Side-chain swaps in a minibinder against a TetR/AcrR family regulator

The starting design was an 88-residue, three-helix minibinder set against a mostly helical surface of a TetR/AcrR family transcriptional regulator from Actinomycetes. Every structure and outcome here was computed, and none was measured in an assay.

Target sequence: MSANDTSTPRRTIGRPGPAEDGRLAILEAAGRAFASRGYLATSIDAIADELGATKGRVYHYYRGKAEIFLDVVVSGMIELIEEIAPLASGSGTPPERMYAMAHRHAELMMIHHGPQRVSVQAVEMRTVPEIRVHSDLLDEVLELRRRYERLFVATVEQGIETGDFDVLDAGLAVKSALGSLNWIPIWYSPDRSETDDVPRVAAAFATFIVNGLRKRS

Starting design: GFDPKKYFSEYLAELRKNVEGDPELRKLMSKLLDEEMEDQELVMENLKKQAKKSDDGNDELRKEFLNFAEFMRKEYAEFDKELKELMQ

Predicted complex (target, then binder):
Amino acid sequence: MSANDTSTPRRTIGRPGPAEDGRLAILEAAGRAFASRGYLATSIDAIADELGATKGRVYHYYRGKAEIFLDVVVSGMIELIEEIAPLASGSGTPPERMYAMAHRHAELMMIHHGPQRVSVQAVEMRTVPEIRVHSDLLDEVLELRRRYERLFVATVEQGIETGDFDVLDAGLAVKSALGSLNWIPIWYSPDRSETDDVPRVAAAFATFIVNGLRKRS
Amino acid sequence: GFDPKKYFSEYLAELRKNVEGDPELRKLMSKLLDEEMEDQELVMENLKKQAKKSDDGNDELRKEFLNFAEFMRKEYAEFDKELKELMQ
Repeated sequence: MSANDTSTPRRTIGRPGPAEDGRLAILEAAGRAFASRGYLATSIDAIADELGATKGRVYHYYRGKAEIFLDVVVSGMIELIEEIAPLASGSGTPPERMYAMAHRHAELMMIHHGPQRVSVQAVEMRTVPEIRVHSDLLDEVLELRRRYERLFVATVEQGIETGDFDVLDAGLAVKSALGSLNWIPIWYSPDRSETDDVPRVAAAFATFIVNGLRKRS
Repeated sequence: GFDPKKYFSEYLAELRKNVEGDPELRKLMSKLLDEEMEDQELVMENLKKQAKKSDDGNDELRKEFLNFAEFMRKEYAEFDKELKELMQ
């Protein structure tokens, strides 16, 4: 760390320093590799290939694949929260805010630049021994996920209070809604994606989610 | 191009390999699979009910997603069955 990198707070991530630029490039390349092959099938060689660099460049920043993966997940979760939090606290009724949140989440799963798509697929984090030894990073991921879920839960609870939504358990309803959205990266092929298709699919999933929450006749 | 069913099957093959020979990981994996399948059932039930009741212009997309969700659920169920048999 140079003197010019004097403890810049993470809240300024949008303008990172030179060392952070190198790390972000690896995270974006790793995100693409993990999204296309999954954690277990992705090698350090595959990440270097995505970056257009040697393995040495990757190892300059990271000791191994598990550390890279967890950093991708953390980065992706932070970006999801930054995108969705303003919508959760924005104008509109609870159904309108839930629609906007679900729509934007679905878009990020389809047109994403790496980390966000990977950050929602985390069964590996709890079962792969090499990942599990990074307990501090895992705790950070779990806390970020709880923060993200709370944005949706709060919106559902507000809709129950206004009478717009009819669900008995807001937490369970949100798990179901996020479950459907978080499968998009597995199901929706980047190769078949066209730009006009992304808005249509995002609108459809947002509709599915809001309809699942509304009062029935 | 990309084949989501092949991708998912290969992903599960790697997970099977990863928990092989580790009873505690197999137990944890079975718990996680049960949770995933419960969530999947809620999503699928909701989408099927919507298909019967409304014409929101999304029938083909809903059907495509349901077909893939059912594929994943069956794959998870087979993996979980294997894990539960090994734990006996």

The binder's first helix lay against target Leu40, Glu124 and Ile186. Its long second helix ran from target Thr127 past Trp183 to Phe208, and its third covered Trp183, Trp187 and Phe205. Each step altered the working design, which was replaced only when a variant was predicted to bind better. Swapped residues belong to the binder, and the partners they touch belong to the target.

Step 1. Phe8, which grazed Ile186, went to Leu; loop residue Asn58, against Ala204 and Phe208, to Ser; and Arg62, also against Phe208, to Lys. This binder was predicted to bind far more weakly than the working design. It had no reliable placement, possibly because smaller side chains left Phe208 less covered.

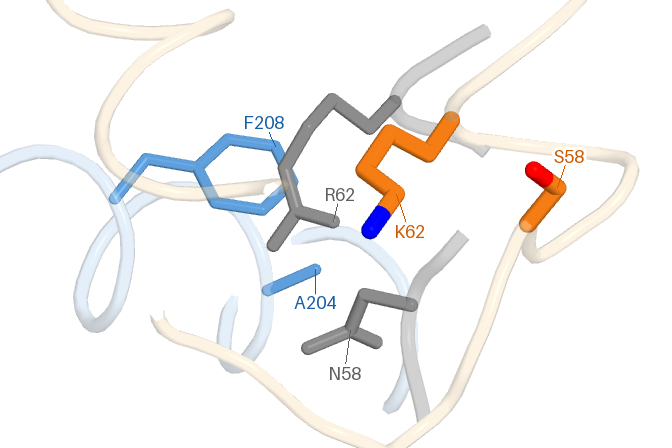
Asn58 to Ser and Arg62 to Lys, overlaid on the earlier pose near Ala204 and Phe208, with old side chains gray, new ones orange and target residues blue. In every panel, a dashed line is a polar contact in that particular model; some don't hold up in repeat predictions, and the text doesn't count them.

Step 2. The swaps were Leu28 to Met beside Thr127, Glu35 to Asp at the fringe of Arg126, Phe68 to Asn against Ile186 and Trp187, and Met72 to His against Trp183. The variant was predicted to bind much worse, and its position was uncertain. Polar groups at 68 and 72 plausibly suited this hydrophobic patch poorly.

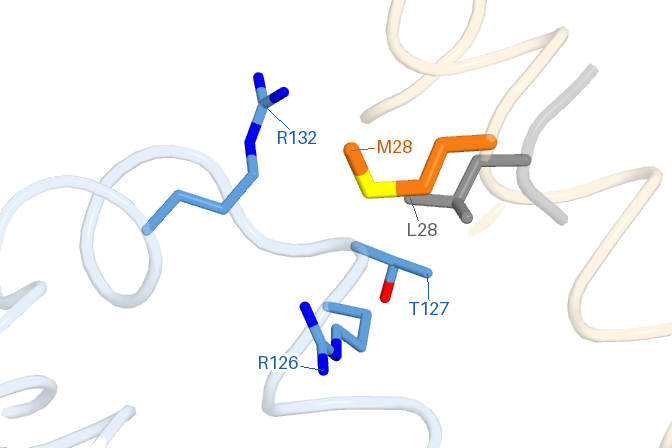
Leu28 to Met beside target Arg126, Thr127 and Arg132.

Step 3. Glu36, a second-helix residue in light contact with Trp183, went to Asp. The computed consequence was greatly weakened binding, with no dependable docking. Asp keeps the charge and is only one carbon shorter, and the slight original contact did not explain so large a loss.

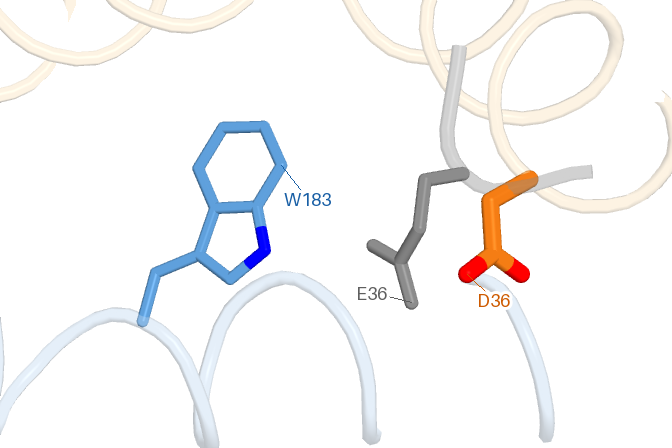
Glu36 to Asp, overlaid on the earlier pose beside target Trp183.

Step 4. Met29, against Val123 and Thr127, went to Leu; Leu42, brushing Leu172 and Ser176, to Met; and Leu61, against Trp187 and Val201, to Val. Predicted affinity fell steeply, and the binder found no settled position. All stayed hydrophobic, so shape may have mattered, for instance the shorter reach of Val61.

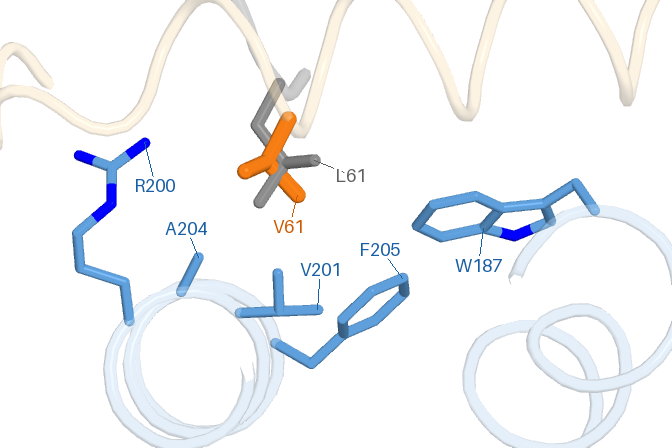
Leu61 to Val among target Trp187, Val201 and Phe205.

Step 5. Leu25, against Thr127 and Pro129, went to Met, as did Gln50, which hydrogen-bonded to the Phe208 backbone. Asp56, near Thr207, went to Leu, as did Phe65, seated among Ser180, Trp183, Trp187 and Phe205. The modeled complex was severely destabilized and its arrangement unclear. Losing the central aromatic ring or the Gln50 amide could have contributed.

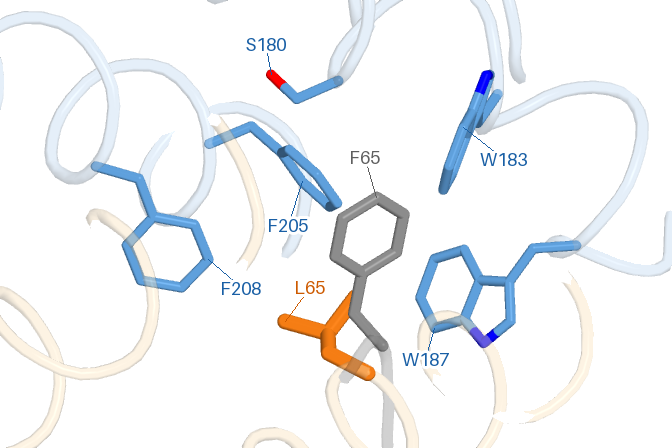
Phe65 to Leu, overlaid on the earlier pose among target Trp183, Trp187 and Phe205.

Step 6. Glu35, just reaching Arg126, went to Lys; Leu47, against Phe208, to Ala; and Asn58, against Ala204 and Phe208, to Glu. This binder was expected to bind far more weakly and could not be placed with confidence. Stripping a hydrophobic contact from Phe208 while adding a charge nearby was a plausible cause.

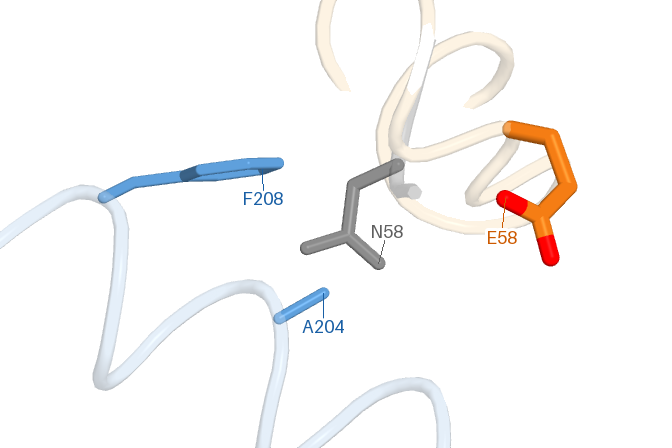
Asn58 to Glu, overlaid on the earlier pose near target Ala204 and Phe208.

Step 7. Phe2, in the N-terminal loop against Ser189, went to Tyr. The variant was predicted to bind much better and became the working design. Tyr2 hydrogen-bonded to the Ile186 backbone and lay along Tyr188, Ser189 and Pro190. Its hydroxyl, the only chemical difference, probably anchored the ring against this target loop.

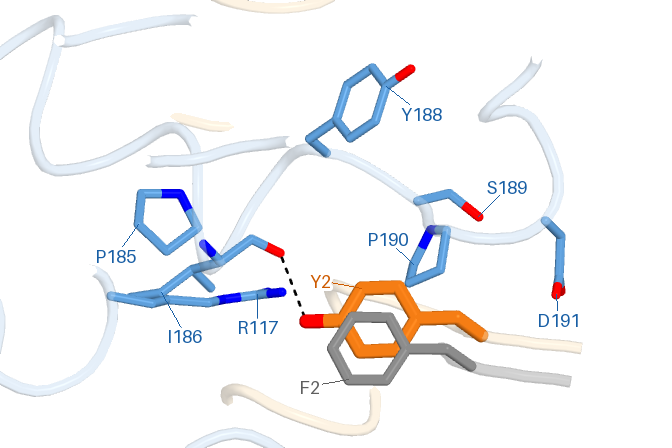
Phe2 to Tyr beside target Ile186, Tyr188, Ser189 and Pro190.

Step 8. Asp39, salt-bridged to Lys175, went to Tyr; Arg62, against Phe208, to Ile; and Met72, against Trp183, to Trp. The computed consequence was weakened binding. Tyr39 traded the salt bridge for a backbone hydrogen bond, Ile62 added Phe205, and Trp72 added Val120 and Ile186. However, binder Glu36 lost a hydrogen bond to Trp183 and binder Val43 left Gly179 and Ser180, suggesting that the added bulk disturbed the second helix.

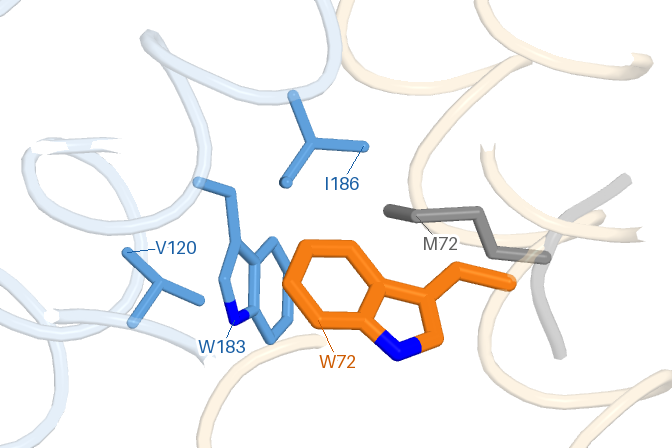
Met72 to Trp among target Val120, Trp183 and Ile186.

Step 9. Tyr2, bonded to the Ile186 backbone, returned to Phe, and Tyr11, hydrogen-bonded to Glu124, went to His. Leu15, skimming Leu40, went to Val, and Lys49, skimming Arg216, to Tyr. Expected affinity dropped sharply, leaving no trustworthy pose. Given step 7, removal of the Tyr2 hydroxyl probably accounted for part of this.

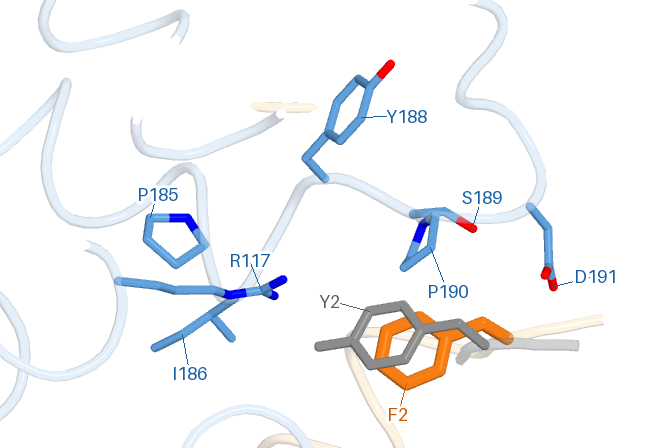
Tyr2 to Phe, overlaid on the earlier pose near target Ile186, Tyr188 and Pro190.

Step 10. Tyr2, along Tyr188 to Pro190, went to Thr; Pro4, against Trp187, to Glu; Glu64, against Trp187 and paired with Arg192, to Asn; and Phe65, in its aromatic pocket, to Val. The modeled complex was strongly destabilized. Thr2 and Asn64 held no lasting contact, and Val65 lost Ser180 and Trp187. Glu4 took over the Arg192 salt bridge, which apparently could not make up for the lost packing.

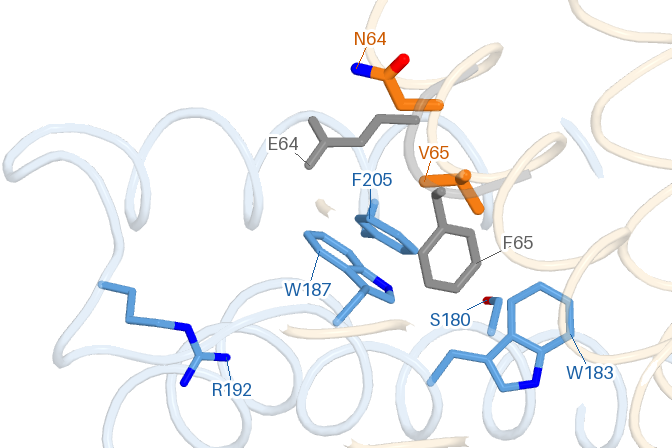
Phe65 to Val and Glu64 to Asn near target Trp183, Trp187, Arg192 and Phe205.

Step 11. Gln40, against Trp183, went to Phe; Asp56, against Thr207, to Gly; and Leu61, against Trp187 and Val201, to Met. This binder was predicted to bind more weakly. Phe40 still met Trp183 and Met61 extended to Ala204 and Phe205, while Gly56 lost contact. A more flexible loop may have outweighed the extra packing.

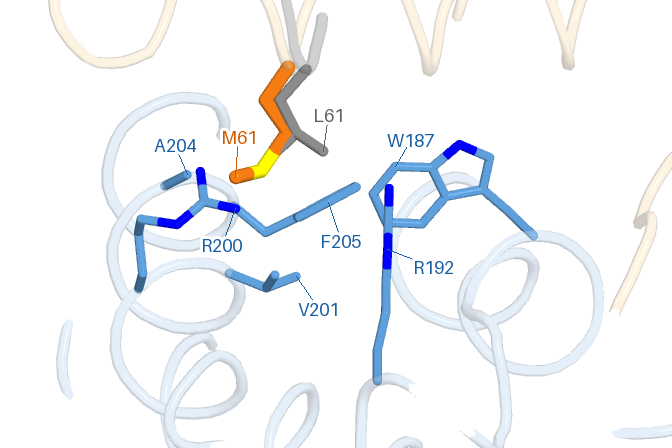
Leu61 to Met among target Trp187, Val201, Ala204 and Phe205.

Step 12. Gly1, at the edge of Asp191, went to Ser; Glu14, against Leu40, to Pro; Met29, against Thr127, to Leu; and Met72, against Trp183, to Phe. The variant was predicted to bind much worse, with no convincing placement. Proline may have disrupted the first helix, although the other swaps could not be excluded.

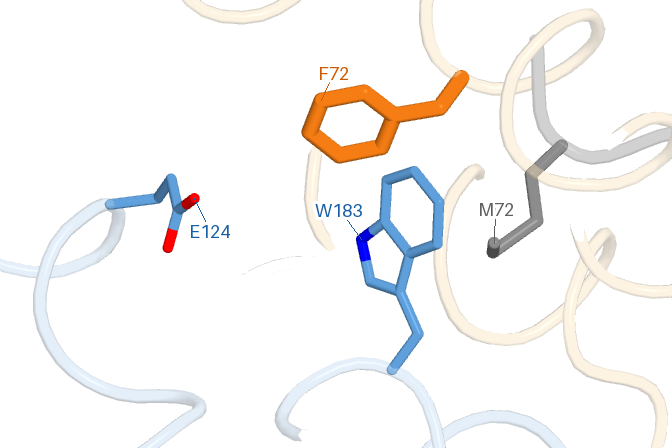
Met72 to Phe near target Glu124 and Trp183.

Step 13. Leu28, on the second helix against Thr127, went to Glu. The computed consequence was roughly preserved binding, and the swap was not retained. Glu28 formed a salt bridge with Arg126 instead, apparently an even trade for the hydrophobic contact.

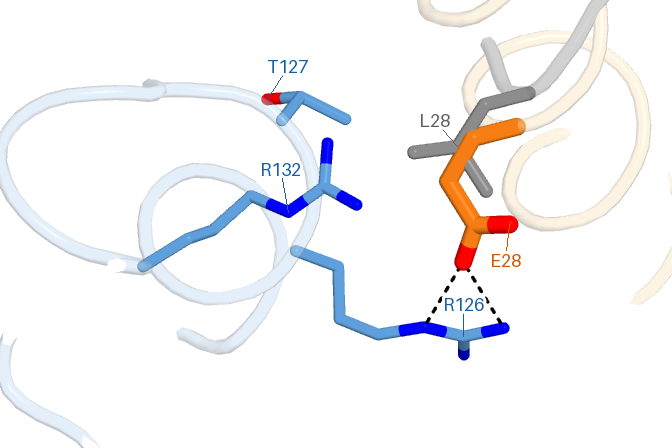
Leu28 to Glu beside target Arg126 and Thr127.

Step 14. Tyr11, hydrogen-bonded to Glu124, went to Arg, and Glu36, bonded to Trp183 but close to the like-charged Glu124, to Lys. Gln40, against Trp183, went to Ala, and Lys49, just reaching Arg216, to Arg. Predicted affinity rose, and all four were carried forward. Arg11 rested on Gln121, Lys36 formed a salt bridge with Glu124, and Ala40 kept Trp183, though Arg49 faced the like-charged Arg216. Better charge matching around Glu124 may have helped, but no swap was isolated.

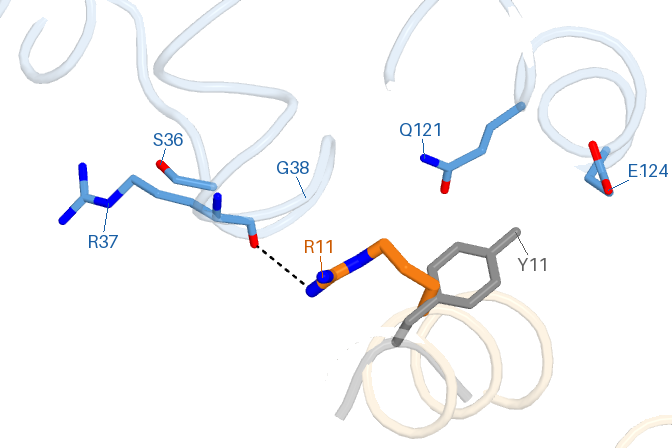
Tyr11 to Arg near target Gln121 and Glu124.

Step 15. Leu28, against Thr127, went to Glu; Lys36, paired with Glu124, returned to Glu; and Lys53, brushing Ser217, went to Glu. The modeled complex was essentially unaffected, so the working design stayed. Glu28 again paired with Arg126, Glu36 only grazed Trp183, and Glu53 remained peripheral. Binder Arg11 now paired with Glu124, suggesting that either basic residue could serve it.

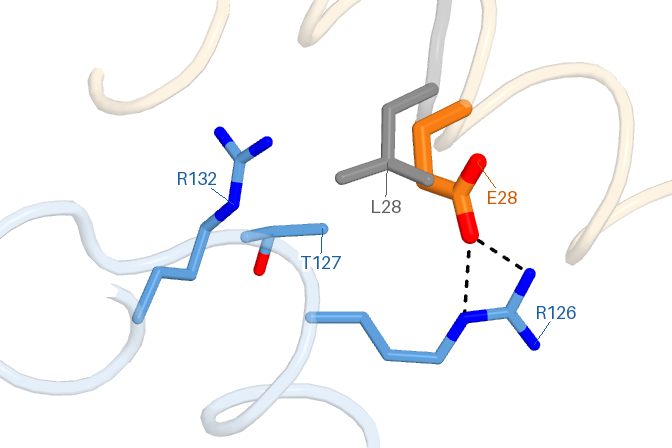
Leu28 to Glu near target Arg126, Thr127 and Arg132.

Step 16. Arg11, against Gln121, went to Leu; Met29, against Thr127, to Glu; Leu42, against Ser176, to Tyr; and Phe68, against Ile186 and Trp187, to Ile. This binder was expected to bind far more weakly. Leu11 met Glu124, Glu29 hydrogen-bonded to Thr127, Tyr42 moved to Leu172, and Ile68 lost Ile186. Binder Tyr2 and Lys36 also lost packing against Pro190 and Glu124, respectively, so the fit probably loosened in several places.

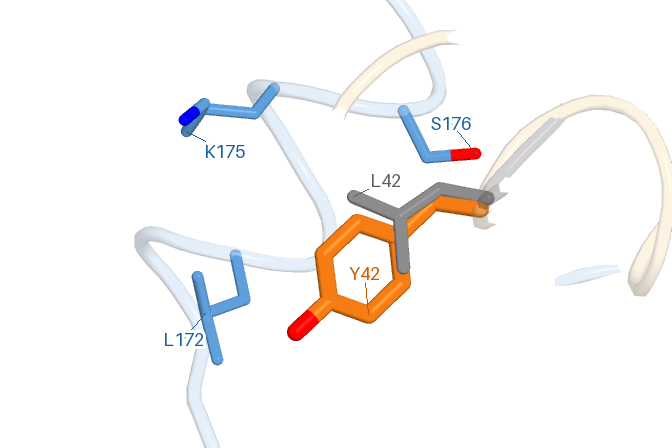
Leu42 to Tyr near target Leu172, Lys175 and Ser176.

Step 17. Glu35, without a lasting contact, went to Asp; Asp39, paired with Lys175, to Met; and Val43, against Ser176, Ser180 and Trp183, to Ile. The variant was predicted to bind better and was adopted. Met39 lay across Lys175, Gly179 and Trp183, and Ile43 met Ser176, Gly179 and Trp183. Binder Asp35 and Glu38 now paired with Lys175. Together, the swaps seemingly filled the space over Gly179 while keeping that lysine neutralized.

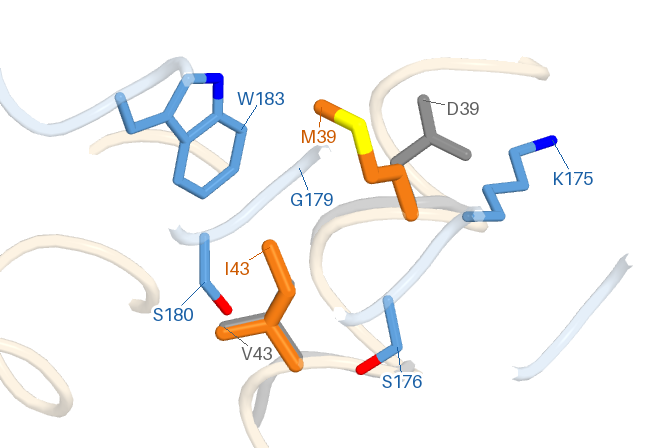
Val43 to Ile and Asp39 to Met near target Lys175, Ser176, Gly179 and Trp183.

The best design combined the swaps of steps 7, 14 and 17. It had a confidently modeled interface and was predicted to bind far better than the start.

Final design: GYDPKKYFSERLAELRKNVEGDPELRKLMSKLLDDKMEMAELIMENLKRQAKKSDDGNDELRKEFLNFAEFMRKEYAEFDKELKELMQ

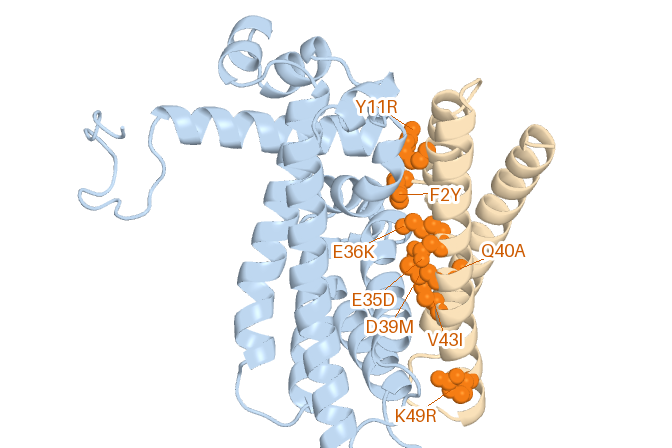
The whole final complex, with the target pale blue, the binder pale orange and side chains differing from the start as orange spheres.

The predictions favored a hydrophobic core over target Trp183, Ile186, Trp187 and Phe205, supplied by binder Leu61, Phe65, Phe68 and Met72 and extended toward target Gly179 by Met39 and Ile43. Binder Leu47, Gln50, Asn58 and Arg62 covered target Phe208. The clearest single gain was Tyr at binder position 2, with its hydrogen bond to the target backbone. Around the core, the favored designs offered a basic residue at 11 or 36 to target Glu124, and acids at 35 and 38 to target Lys175. Binder position 28 accepted Leu or Glu.

The predictions disfavored Asp at binder position 36, as well as variants with smaller or polar residues at 65 and 68, aromatic residues at 72, or proline within the first helix. Apart from Asp36, these warnings came from grouped swaps and remained tentative. Extra contacts alone did not ensure better predicted binding.